Designing a minibinder against a Spirochaetota cupin

A phenylalanine in a loop was the most distinctive residue of the site on this target, a cupin from Spirochaetota. Near it lay hydrophobic strand residues and a helix bearing both greasy and charged side chains. Structures and changes in binding alike came from computer predictions, and nothing was measured at the bench.

Target sequence: MVESKQFDGDGLHLVYDQGEWVIGIKNYKKANDISTLRTLERHNETDESFVLLTGACTLLCYDDTLPFASAVELVAMQEHTVYTIPKGIWHTTIMVPGAKMILIERSGTSMENSELYDLNASVIEKIQAEIR

Starting binder, 66 residues: RRLPFDDFDEVLDPLEMALYVLLAQRYRAGRASPSDAEIFRSYRERFGSGLSEDEFADRVLAYGER

This is the structural model for those sequences.
């Protein structure tokens, strides 16, 4: 039988988790707002795919293995387009109120295979100026 | 004239440096916003005193290849 799932709460909710990948609905929450930007994350065992359904989201990606000229990308997502962040890439999803996305990644992603990067105040200020 | 770029590694977070290189790329391409231009000028005053804006942008972009 066909299963259908919706989620209208804040933040990420997994709507499919049966096998090698998971599918989540990721809605805006305050922690994804530009005003609360504090960290990047990376997942060392999964790519992450995102599809913006409504609202706005900027993907910030940082590859610390590349030359400075190539290391950082800020992507203003278009709706209904698939964006994939490769494993090992530092990133965050900067969302505005009302934003809703689909998230797809491998099952088993947790803090055991993920890392956090604490941003300093100078970096936060520059990112905030960049997105304005 | 002493160039401050050897000091960048000791002073700036690598992500911060990558963001300044991105700004210099936009400056060189003629795509810097007014606020970008103000930030770039302030950065030049701090790290590139005595260089023209073009000379400073050249140095930042060259550093960006590291």
């Amino acid at each position: 039988m066909v299963e259908s799932k919706q989620f209208d709460g804040d933040g990420l909710h997994l709507v499919y988790d049966q096998g090698e990948w998971v599918i989540g609905i990721k809605n805006y929450k305050k922690a994804n707002d530009i005003s609360t930007l504090r960290t990047l994350e990376r997942h060392n065992e999964t790519d992450e795919s995102f599809v913006l359904l409504t609202g706005a989201c900027t993907l910030l990606c940082y590859d610390d293995t590349l030359p400075f000229a190539s290391a950082v990308e800020l992507v203003a997502m278009q709706e209904h387009t698939v964006y994939t962040i490769p494993k090992g890439i530092w990133h965050t999803t900067i969302m505005v109120p009302g934003a809703k996305m689909i998230l797809i990644e491998r099952s088993g992603t947790s803090m055991e295979n993920s890392e956090l990067y604490d941003l300093n105040a100078s970096v936060i200020e520059k990112i905030q100026a960049e997105i304005r | 004239r002493r160039l401050p770029f050897d000091d960048f590694d000791e002073v700036l977070d690598p992500l911060e440096m990558a963001l300044y290189v991105l700004l210099a790329q936009r400056y060189r391409a003629g795509r810097a916003s007014p606020s970008d231009a103000e930030i770039f000028r302030s950065y030049r005053e701090r790290f590139g005193s005595g260089l023209s804006e073009d000379e400073f942008a050249d140095r930042v972009l060259a550093y960006g290849e590291r």

The binder's second helix initially lay between that phenylalanine, target F68, and the target helix carrying V123, K126 and E130, while the binder's tail met the F68 loop. A script chose substitutions in the binder, and each step was compared with the parent sequence, the best design up to that point.

Step 1. Y63->F was predicted to be tolerated, and the parent sequence stayed. In the binder's fourth helix, either ring rested against target F68. Phenylalanine is tyrosine without the hydroxyl, so that group apparently added little to this nonpolar contact.

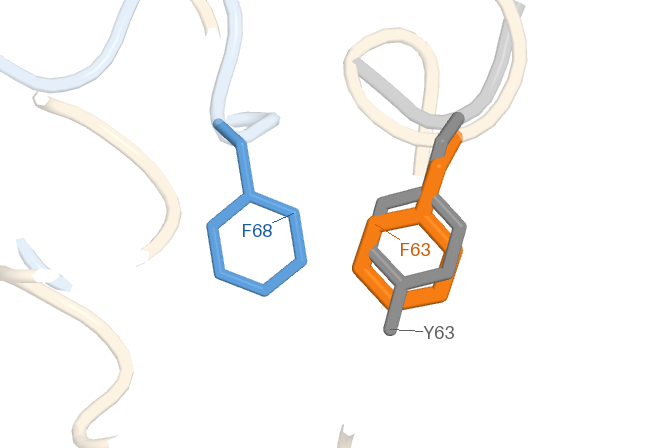
Y63->F beside target F68, with the old side chain in gray, the new one in orange and target residues in blue. Throughout, dashed lines are the polar contacts of just the one model drawn; a bond that most other predictions lack is treated as absent in the text.

Step 2. D13->E left computed binding about level and was not kept. The longer side chain, in the loop before the second helix, preserved the hydrogen bond to target Y117, added one to target N120 and reached target V123. Meanwhile, binder Y20 lost hold of target K126, so gains and losses may have cancelled.

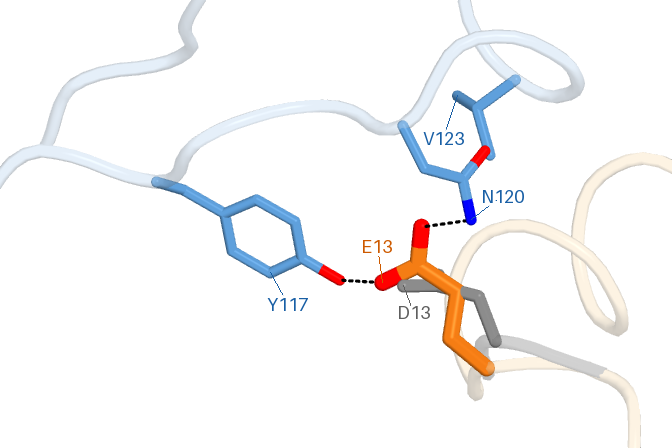
D13->E with target Y117, N120 and V123.

Step 3. E16->K/M17->L/R66->E came out behind in the prediction and was dropped. Binder E16 had formed a salt bridge with target K126, while M17 and R66 had lain against target F68. The variant could not be placed reliably, leaving its contacts unknown. Putting lysine opposite lysine was a plausible cause, but it was not tested alone.

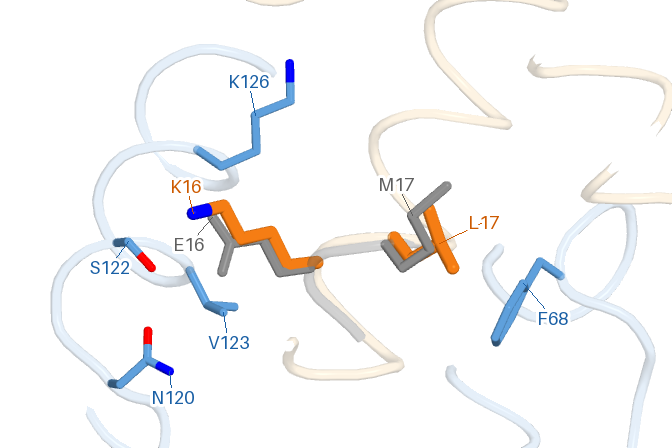
E16->K/M17->L near target F68, V123 and K126.

Step 4. Q25->P was predicted to be severely damaging and was discarded. Binder Q25 had hydrogen-bonded to the backbone of target A69, and no dependable binding arrangement emerged without it. Proline cannot donate that bond and also disrupts helices, so the harm may have extended along the second helix.

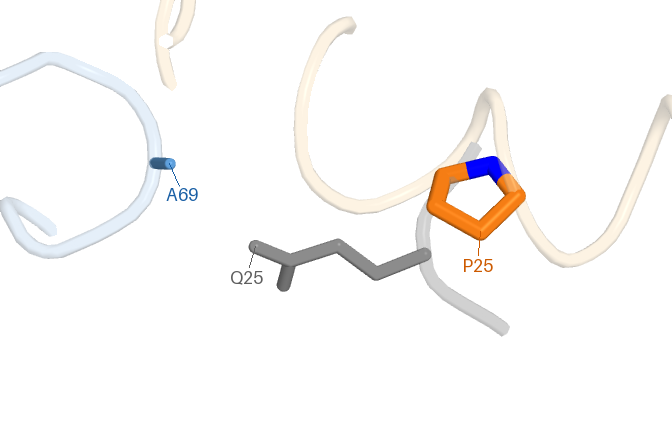
Q25->P near target A69.

Step 5. With Y20->W, predicted affinity hardly moved, and the parent sequence was retained. The binder's tyrosine had lain along target K126 and hydrogen-bonded to it, whereas tryptophan made no lasting contact. This suggested that the interaction was dispensable.

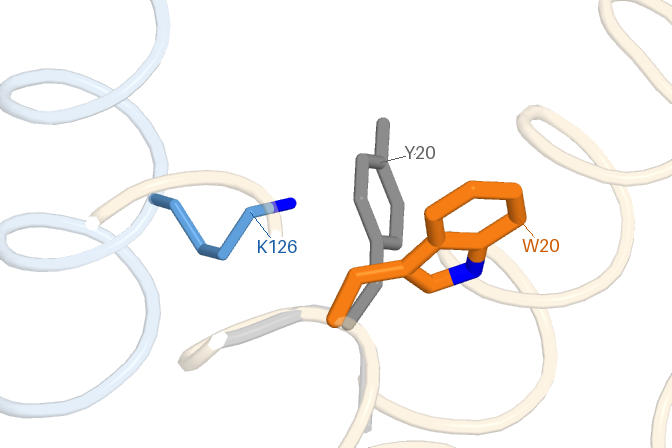
Y20->W beside target K126.

Step 6. R26->K made a better predicted binder, which became the parent sequence. From the second helix, both arginine and lysine formed a salt bridge with target E130. The charge pairing was preserved, and the contacts did not explain why lysine did better.

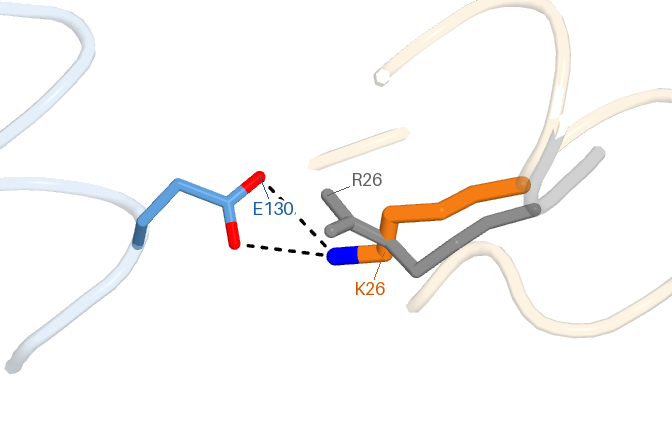
R26->K with target E130.

Step 7. K26->N brought computed binding down, so lysine stayed. The salt bridge to target E130 became a hydrogen bond, and binder D13 switched from target Y117 to N120. A short, neutral amide probably complemented the glutamate less well than a long, positive side chain.

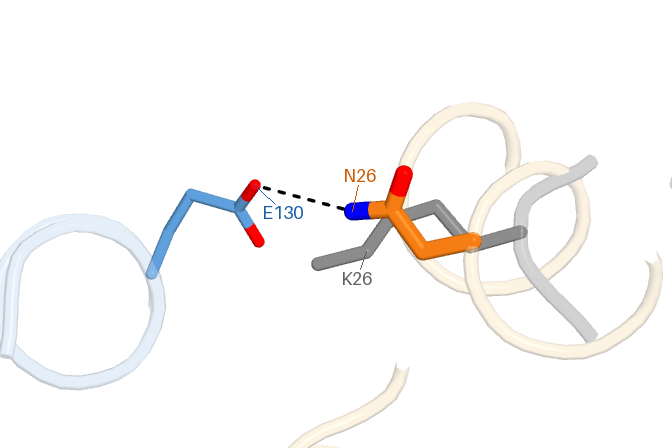
K26->N with target E130.

Step 8. M17->L/L22->R/A24->V sharply increased predicted affinity, and all three were carried forward. Binder L22 had made no persistent contact, but R22 lay against target V72, hydrogen-bonded to its backbone and formed a salt bridge with target E130. Arginine suits such a mixed surface, having a greasy stem and a charged tip rich in hydrogen-bond donors. L17 kept methionine's contact with target F68, and position 24 stayed off the interface. Elsewhere, binder L19 reached target I127 and binder Y43 bonded to target K126. R22 was the likeliest contributor, though no variant isolated it.

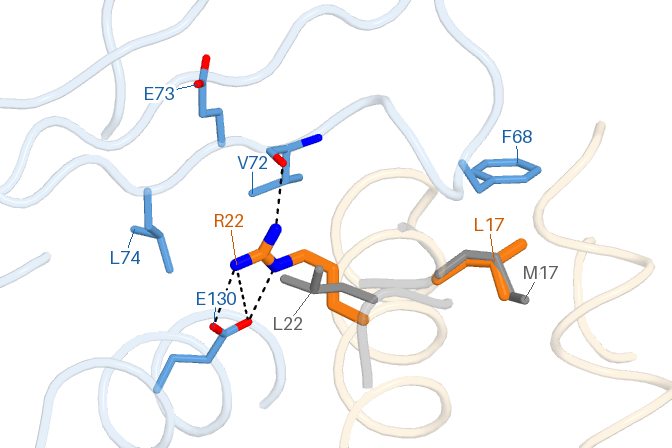
L22->R/M17->L with target F68, V72 and E130.

Step 9. L19->I/Y20->L/G64->A fell far behind in the prediction and was rejected. Binder L19 had nestled among target V123, K126 and I127, but isoleucine missed I127. L20 lost the tyrosine's contact with target K126. Binder G64 had made backbone hydrogen bonds with target F68 and A69, whereas alanine only grazed F68, and binder R66 also left that ring. Glycine can adopt backbone angles unfavorable to alanine, which may have mattered, although the three effects could not be separated.

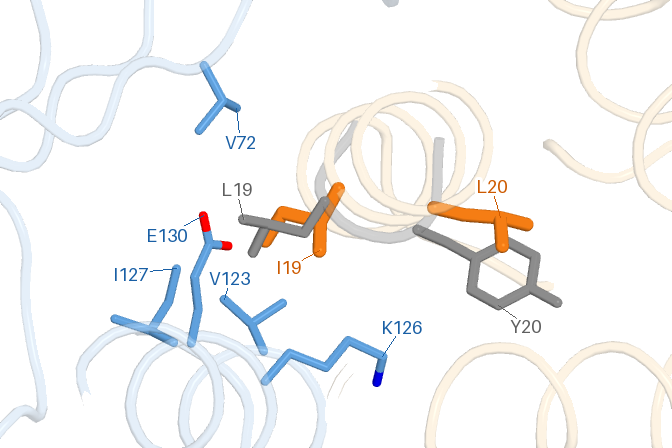
L19->I/Y20->L with target V123, K126 and I127.

Step 10. P14->E/L19->Q/Q25->D/Y63->F gave a much poorer predicted binder, with no trustworthy placement, and was set aside. Binder P14, Q25 and Y63 had only skimmed the target in the parent sequence, while L19 had sat against target V123 and I127. A polar glutamine on that greasy patch was a reasonable suspect, but the new acidic residues could also have contributed.

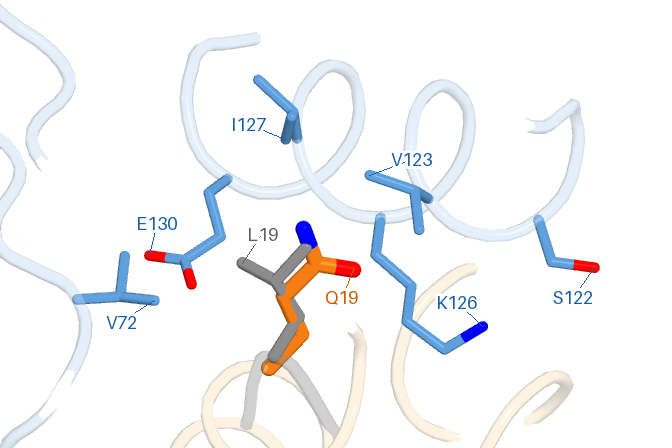
L19->Q, laid onto the earlier design's pose, with target V123, K126 and I127.

Step 11. F5->V/E38->A/Y63->F/E65->A was predicted to be advantageous and formed the new parent sequence. Binder positions 5 and 38, in the first and third helices, had no stable target contact before or after. Position 63 still just brushed target F68, and position 65 remained at the fringe of target P67. The contacts offered no explanation for the gain.

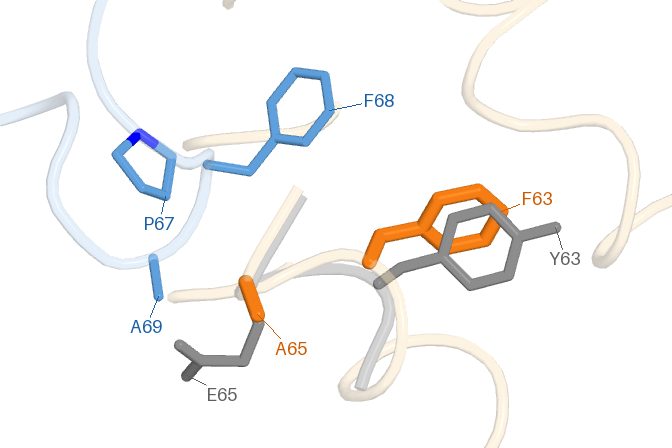
E65->A/Y63->F near target P67, F68 and A69.

Step 12. E10->K/R28->K/I39->E made little difference to computed binding and was not adopted. Binder positions 10 and 28 stayed clear of the target. In the third helix, I39 had leaned on target E125 and K126; glutamate lost E125 but added a salt bridge to K126. Binder Y43 also stopped resting against that lysine, so the new charge pair may merely have replaced lost packing.

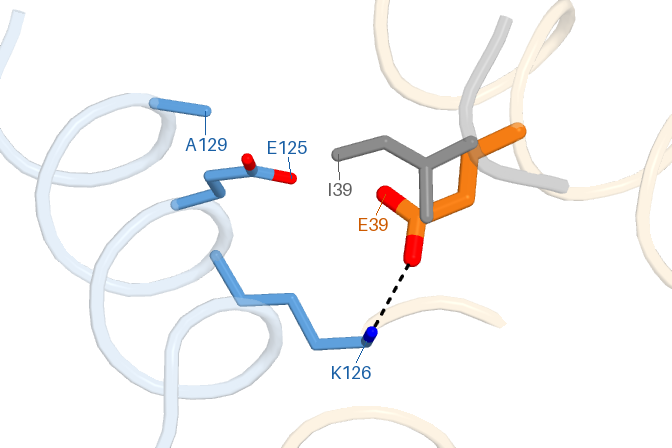
I39->E with target E125 and K126.

Step 13. For P34->A/I39->E/D58->S, predicted affinity decreased, and the parent sequence stood. Binder E39 again paired with target K126, while positions 34 and 58 made no regular target contact in either form. Since I39->E had been tolerated in other company, the loss may have come from the other substitutions, perhaps through the binder's own fold.

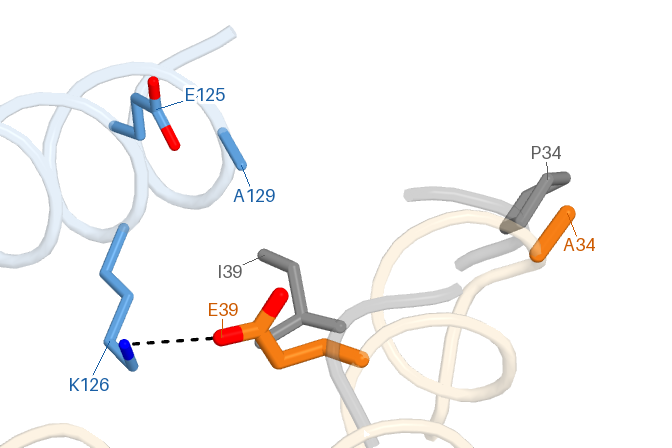
I39->E/P34->A near target E125, K126 and A129.

Step 14. L23->S drove computed binding steeply down and was not retained. Neither side chain at this second-helix position consistently touched the target. Yet binder E16 lost its salt bridge to target K126, Y43 no longer lay against that lysine, and I39 left target E125. Leucine probably supported the binder's core, holding these residues in place as a small, polar serine could not.

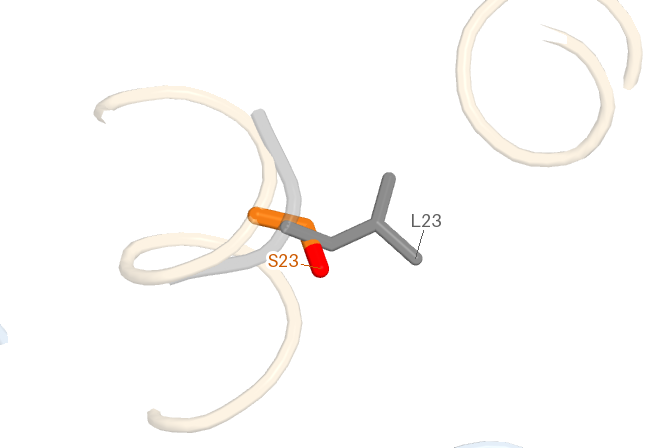
L23->S, with no target residue close enough to be drawn.

Step 15. L15->Y/R22->Y/K26->Y was predicted to be highly damaging and was abandoned. Binder L15 had fitted among target Y62, Y117 and V123, R22 had engaged target V72 and E130, and K26 was by then only marginally touching E130. The variant's position was too uncertain to read contacts from. Crowding at position 15 and loss of positive charge near E130 were both plausible causes.

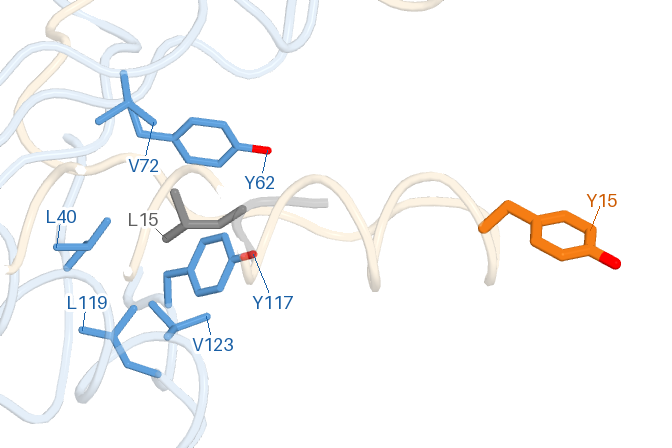
L15->Y, laid onto the earlier design's pose, among target Y62, Y117 and V123.

Step 16. Y20->F came out roughly even in the prediction, leaving the parent sequence unchanged. Both rings lay against target K126. As with tryptophan earlier, the result suggested that the binder did not need tyrosine's hydroxyl here.

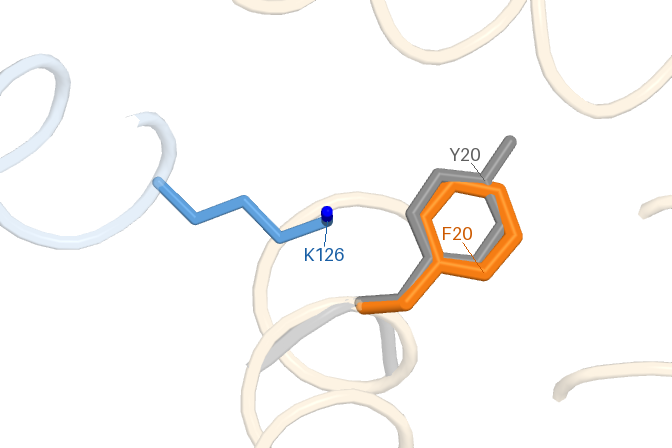
Y20->F beside target K126.

Step 17. F40->I produced a far poorer predicted binder, so phenylalanine remained. Neither residue held a target contact from this third-helix position, but neighboring binder I39 lost its contact with target K126. The large ring may have braced the helix from within, in a way that the smaller, branched isoleucine could not.

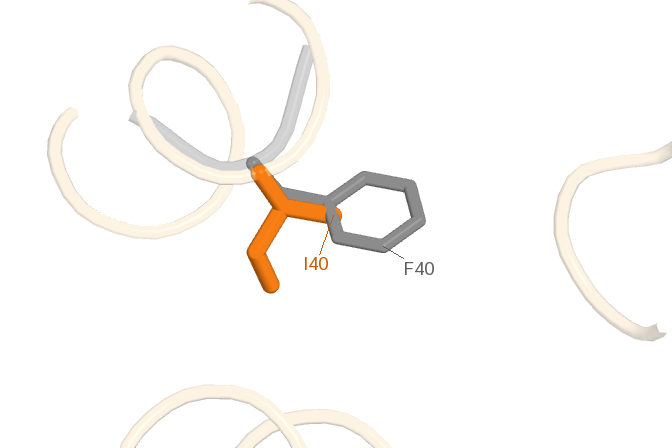
F40->I, with no target residue near enough to be drawn.

Step 18. After L15->I/A18->W/S35->Y, predicted affinity decreased greatly, and the variant was rejected. Binder L15 had met target Y62, Y117 and V123, A18 had sat against target F68, and S35 had lightly touched target A129. No credible placement emerged for the variant. Tryptophan may have been too bulky for alanine's space, though the other substitutions could have shared the blame.

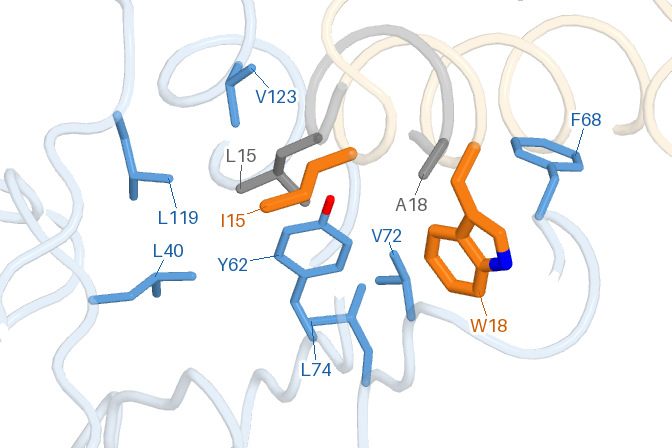
L15->I/A18->W near target Y62, F68 and V123.

The best design overall came from step 11 and also carried the substitutions of steps 6 and 8. It was a far better predicted binder than the start, with a confidently modelled interface.

Final binder: RRLPVDDFDEVLDPLELALYVRLVQKYRAGRASPSDAAIFRSYRERFGSGLSEDEFADRVLAFGAR

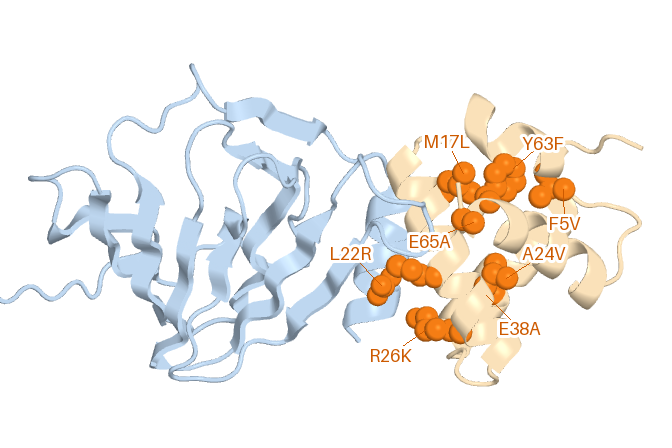
The whole final complex, with the target in pale blue, the binder in pale orange and side chains that differ from the start as orange spheres.

The predictions favored a binder whose second helix offered nonpolar side chains to the target's greasy patches: L15 to Y62, Y117 and V123, L19 to V72, V123 and I127, L17 and a small A18 to F68, and V21 to A69. Around these, they favored complementary charges, with binder E16 facing target K126, R22 reaching target E130 and the V72 backbone, and lysine at position 26. Binder D13 bonded to target Y117, I39 and Y43 flanked target K126, and G64 and R66 held the F68 loop through backbone hydrogen bonds. Binder positions 13, 20 and 63 tolerated similar side chains.

The clearest things to avoid, according to single substitutions, were proline at binder position 25, asparagine at 26, and the replacement of L23 by serine or F40 by isoleucine, even though those last two positions lay away from the target. Combined substitutions argued more tentatively against extra bulk at 15 or 18, reshaping L15 or L19, a polar residue at 19, positive charge at 16, and giving up R22 or G64.